# Tuning a minibinder against a DjlA domain protein

The target was the co-chaperone DjlA N-terminal domain-containing protein from Winogradskyella.

Target sequence: MTVALLQHISYLFYAIAKADNTLSMDEYRSLTEILKRHWTSLDEEQIEVITTQFNALQKANRSPESCFDAFIAYVHQHPEEFTKALRTLLLRSANKIAYAFAKMSKNELHYIAKLSLEFKKINT

Starting binder: MKNSKKDKELVKLLEELIKENNFSKEDRKILRKAVKEIQEGTGDVEKALRKIWEVFMRYVEKKQ

All structures and binding effects described here were computed rather than measured, and may be mistaken.

## The contact faces of helices 1 and 3

The first design carried L10I in binder helix 1, where leucine lay against target K106, L109 and H110. Predicted affinity decreased. Isoleucine kept K106 and H110 but lost L109, suggesting that its branching near the backbone fitted less well. The starting binder remained the template, the best design so far.

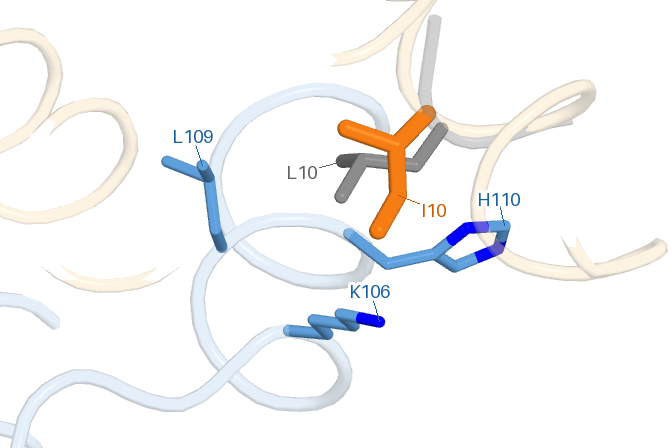
L10I near target K106, L109 and H110, with the old side chain gray, the new one orange and target residues blue. Here and below, any dashes link polar atoms that lie close in one sampled model; the discussion ignores those that don't recur across predictions.

L14R/M57F replaced a helix 1 leucine touching target L109 and a helix 3 methionine touching target N95. The calculation strongly disfavored the pair, and no reliable bound structure emerged. Burying a charge beside L109 may have been costly, but neither mutation was tested alone.

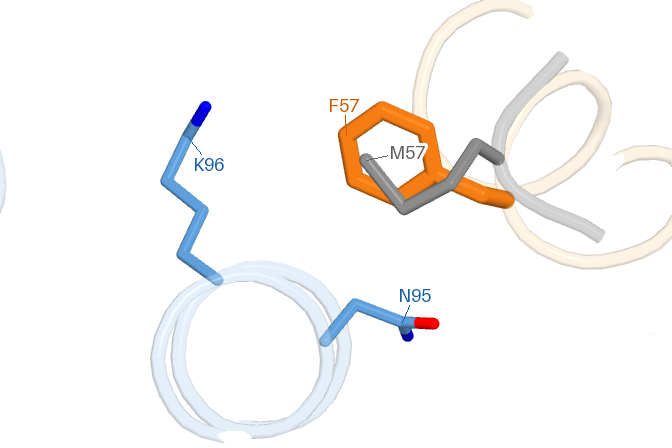
M57F, with the variant overlaid on the template's pose, near target N95 and K96.

Late in helix 1, L17Y changed a leucine that rested on target A113 and L117. The mutation was predicted to be tolerated, with no clear gain, and was not kept. Tyrosine exchanged L117 for S116, while binder M57 picked up target Y99, so gains and losses may have balanced.

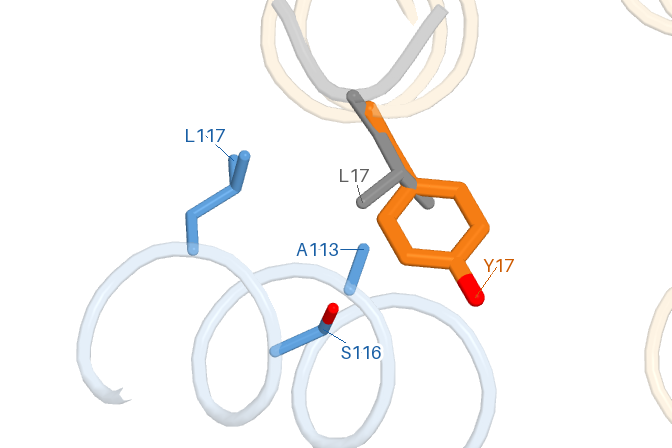
L17Y beside target A113, S116 and L117.

W53F altered a helix 3 tryptophan that contacted target N95, A98, Y99, M104 and I112. Predicted affinity was higher, and this design became the template. Phenylalanine gave up packing with N95 and Y99 but reached E108 and L109; binder L17 also gained target S116, and binder M57 gained target K96. The smaller ring probably settled more comfortably into this largely nonpolar pocket.

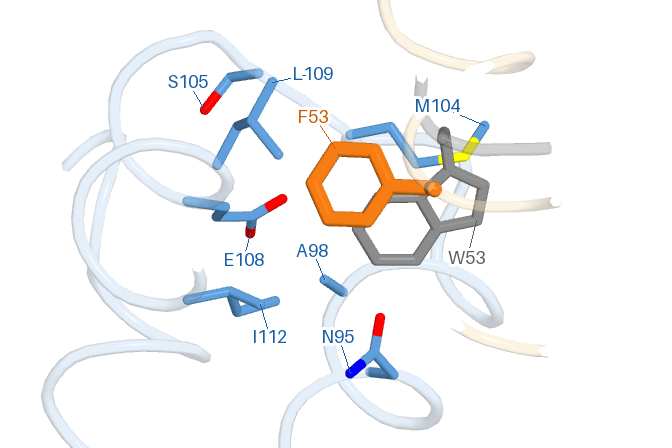
W53F among target N95, A98, M104, S105, E108, L109 and I112.

Next came L17M/Q39G. Binder L17 now touched target A113, S116 and L117, whereas Q39 in binder helix 2 made no persistent contact. The pair was favored by the calculation and joined W53F in the template. Methionine kept the same partners, and glycine made no lasting contact either. Binder L13 gained target A113, binder N21 formed a hydrogen bond to target S116, and binder F56 exchanged target L109 for L91, while binder E20 lost its backbone hydrogen bond to target K120. Flexible methionine may have let its neighbors readjust, although its effect could not be separated from that of Q39G.

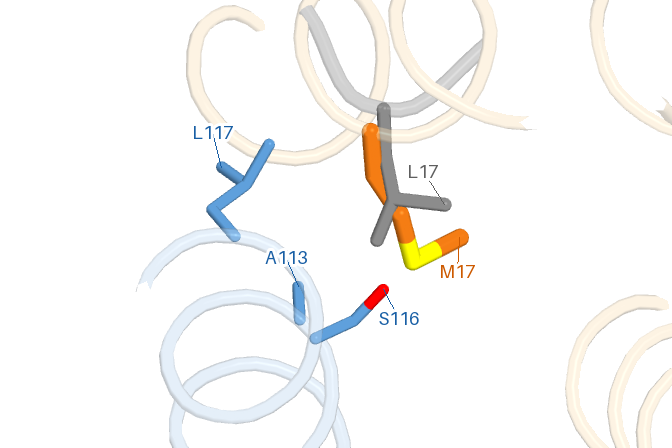
L17M beside target A113, S116 and L117.

## Around target K106, L109 and H110

D7N/L49R changed two neighbors of target K106. D7 in helix 1 packed against it and formed a salt bridge, while L49 in helix 3 touched both it and target S105. Predicted affinity was lower than the template's. Asparagine hydrogen-bonded to K106, and arginine lay along K106 and L109 while bonding to the backbone of target M104. Binder M17 lost target L117. Either removing a negative charge or adding a positive one near the lysine could have been responsible.

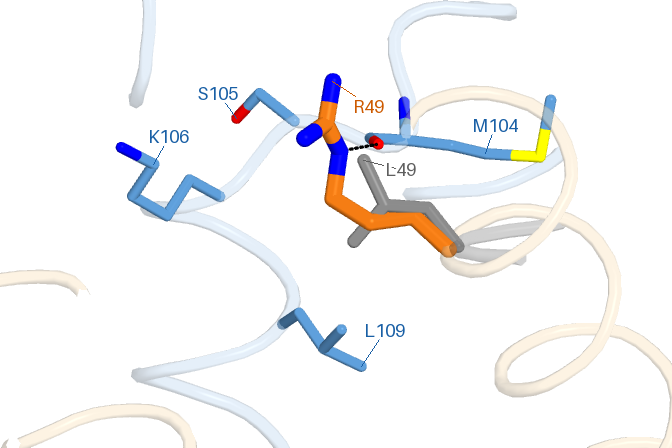
L49R near target M104, S105, K106 and L109.

V45F enlarged a helix 3 valine that only grazed target K106. The calculation disfavored it. Phenylalanine did pack against the lysine, so the contacts alone did not explain the result.

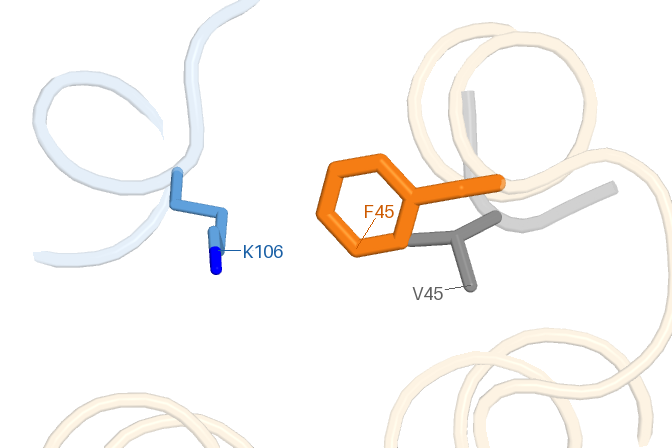
V45F beside target K106.

In helix 1, L13Y replaced a leucine nestled among target H110, A113, K114 and L117. This mutation was predicted to be damaging. Tyrosine lost A113 and binder M17 lost target L117, although binder E9 gained target H110. The bulky ring may have disturbed the close fit between the helices.

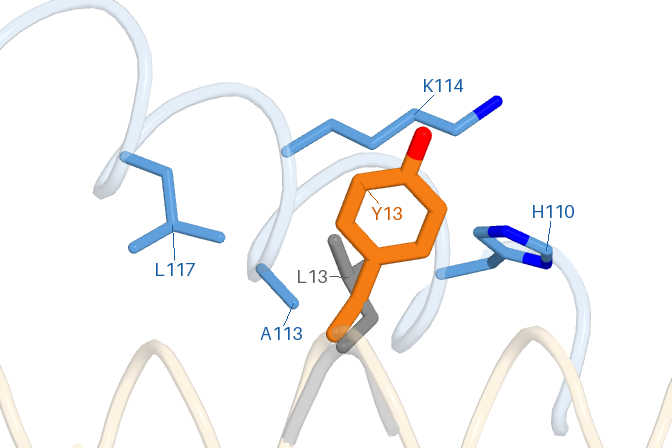
L13Y among target H110, A113, K114 and L117.

One position along, L14P removed a leucine that touched target L109. Predicted affinity decreased. Proline contacted L109 and A113, and binder I38 and L49 gained target K106 and L109, respectively. Meanwhile binder L13 lost target A113, binder F56 lost target S116, and binder K63 moved away from the like charge of target K120. Proline cannot donate a helical hydrogen bond, so these scattered shifts plausibly reflected a distorted helix 1.

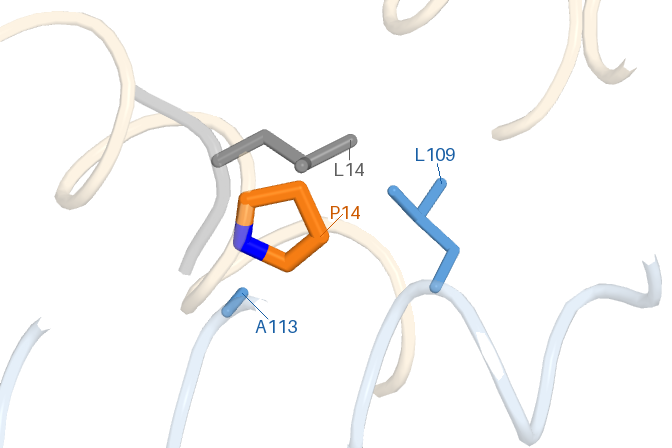
L14P near target L109 and A113.

## The polar margins

Near the end of helix 3, E61I replaced a glutamate that leaned on target R92 and formed salt bridges with R92 and K96. The design had lower predicted affinity. Isoleucine scarcely reached R92, and binder F56 lost target S116. A hydrophobic side chain seemed poorly suited to this charged patch.

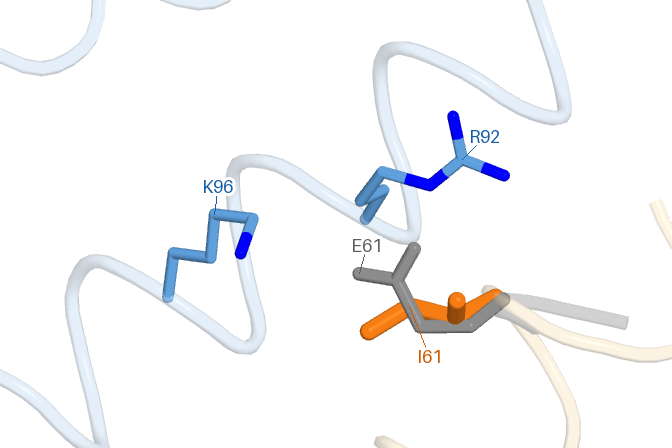
E61I near target R92 and K96.

E61Y put an aromatic ring in place of the same salt-bridging glutamate. It too was disfavored by the calculation. Tyrosine lay against target R92, but that packing apparently did not make up for placing a large, mostly nonpolar group there.

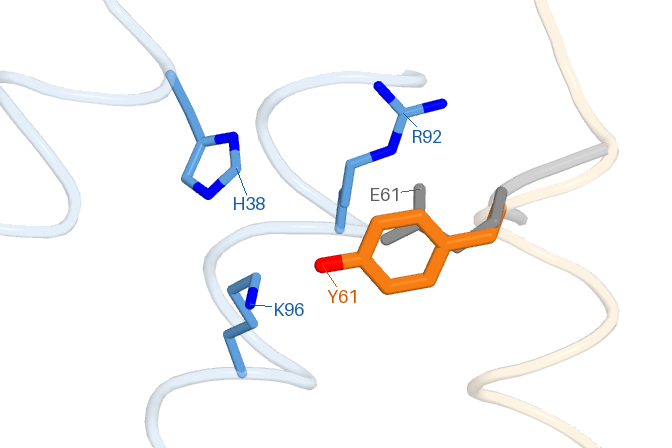
E61Y with target H38, R92 and K96.

D7N was then made alone, again replacing the aspartate paired with target K106. Predicted affinity was essentially unchanged, and the template kept D7. A hydrogen bond stood in for the salt bridge, and binder F53 gained target Y99. This pointed to L49R as the likely liability in the earlier pair, perhaps through repulsion from K106.

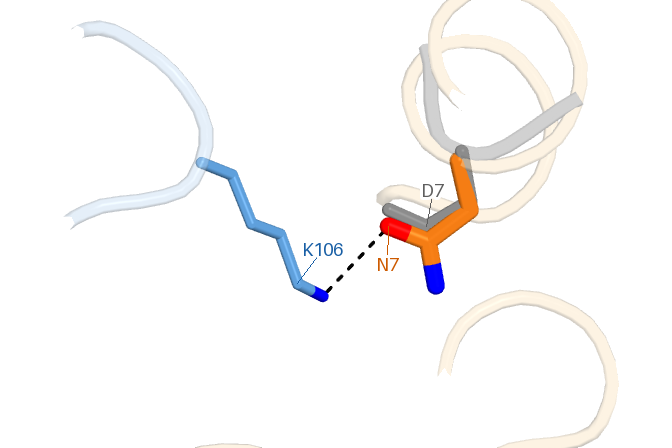
D7N beside target K106.

In the loop after helix 1, N21V replaced the asparagine that hydrogen-bonded to target S116. The change was predicted to be damaging. Valine found no stable partner, binder M17 and F56 both lost S116, and F56 also lost target L91. The hydrogen bond may therefore have steadied the surrounding packing.

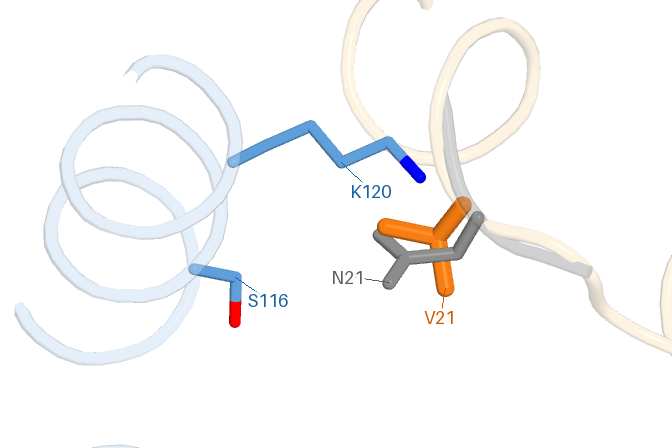
N21V near target S116 and K120.

## The end of helix 3 and the nonpolar center

V60Q changed a helix 3 valine that sat against target L91 and R92. The calculation showed no clear preference, and the template stood. Glutamine kept both contacts and added a backbone hydrogen bond to R92, which apparently brought little net benefit.

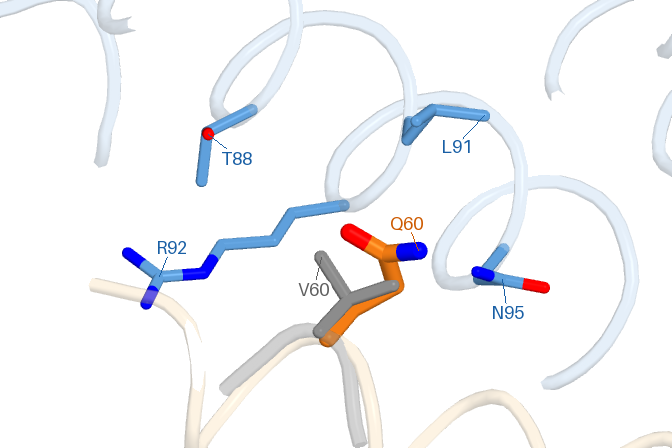
V60Q among target T88, L91, R92 and N95.

L10W/I52R altered both helix 1 and helix 3. Both original residues touched target L109, and binder L10 also met target K106 and H110. Predicted affinity was far lower, and the binder could not be placed with confidence. Crowding by tryptophan and burial of arginine were both plausible causes, which this design could not distinguish.

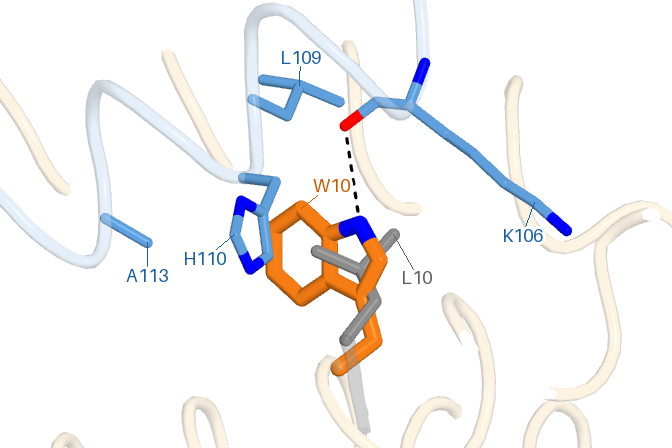
L10W with target K106, L109, H110 and A113.

E61T returned to the glutamate that bridged target R92 and K96. It was predicted to be tolerated, leaving the template as it was. Threonine lost both salt bridges and made a backbone hydrogen bond to R92. The bridges thus appeared dispensable, and isoleucine and tyrosine had more likely suffered from their nonpolar bulk.

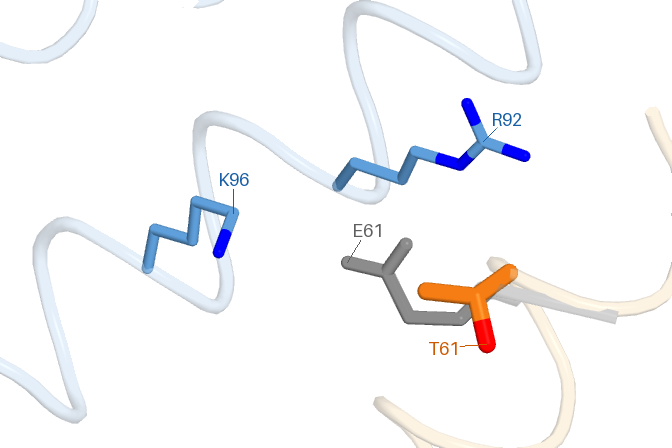
E61T near target R92 and K96.

V60L lengthened the valine resting on target L91 and R92. Predicted affinity increased, and the mutation was kept. Leucine retained both partners and added a backbone hydrogen bond to R92, while binder F56 lost target S116 and binder E61 lost its salt bridge to R92. Since glutamine had made the same hydrogen bond without benefit, fuller nonpolar packing was the likelier explanation.

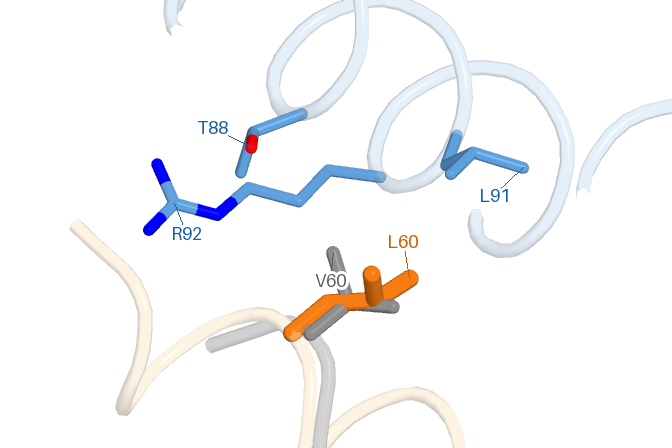
V60L beside target T88, L91 and R92.

## The interface as a whole

The best design was L17M/Q39G/W53F/V60L, with a confidently modelled interface and much higher predicted affinity than the starting binder.

Final sequence: MKNSKKDKELVKLLEEMIKENNFSKEDRKILRKAVKEIGEGTGDVEKALRKIFEVFMRYLEKKQ

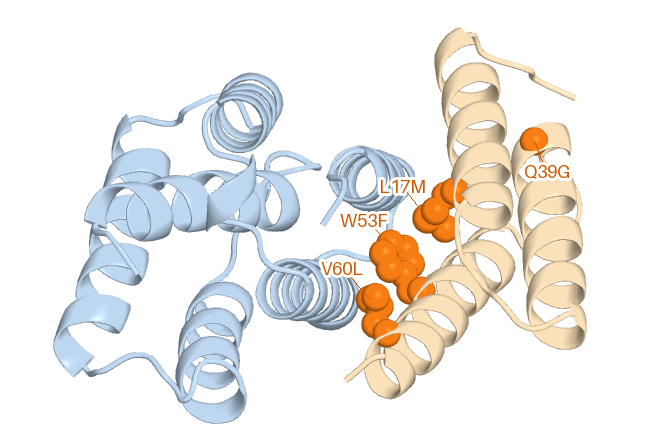
The final complex, with the target pale blue, the binder pale orange and side chains that differ from the start as orange spheres.

Against this target, the predictions favored a nonpolar face built from two helices. On helix 1, leucines at 10, 13 and 14 and methionine at 17 (introduced together with G39) covered the target from K106 to L117. On helix 3, L49 and I52 met target K106 and L109, while binder F56 and M57 extended the packing toward target L91 and N95. Phenylalanine was preferred to tryptophan at 53, in the pocket lined by target A98, M104, L109 and I112, and leucine to valine or glutamine at 60.

At the margins, the predictions favored polar binder residues: asparagine at 21, aspartate or asparagine at 7, and glutamate or threonine at 61. They argued against isoleucine at 10, proline at 14, aromatic rings at 13 and 45, valine at 21 and nonpolar bulk at 61. Arginine at 14, 49 or 52 also looked best avoided, although each was seen only alongside another mutation.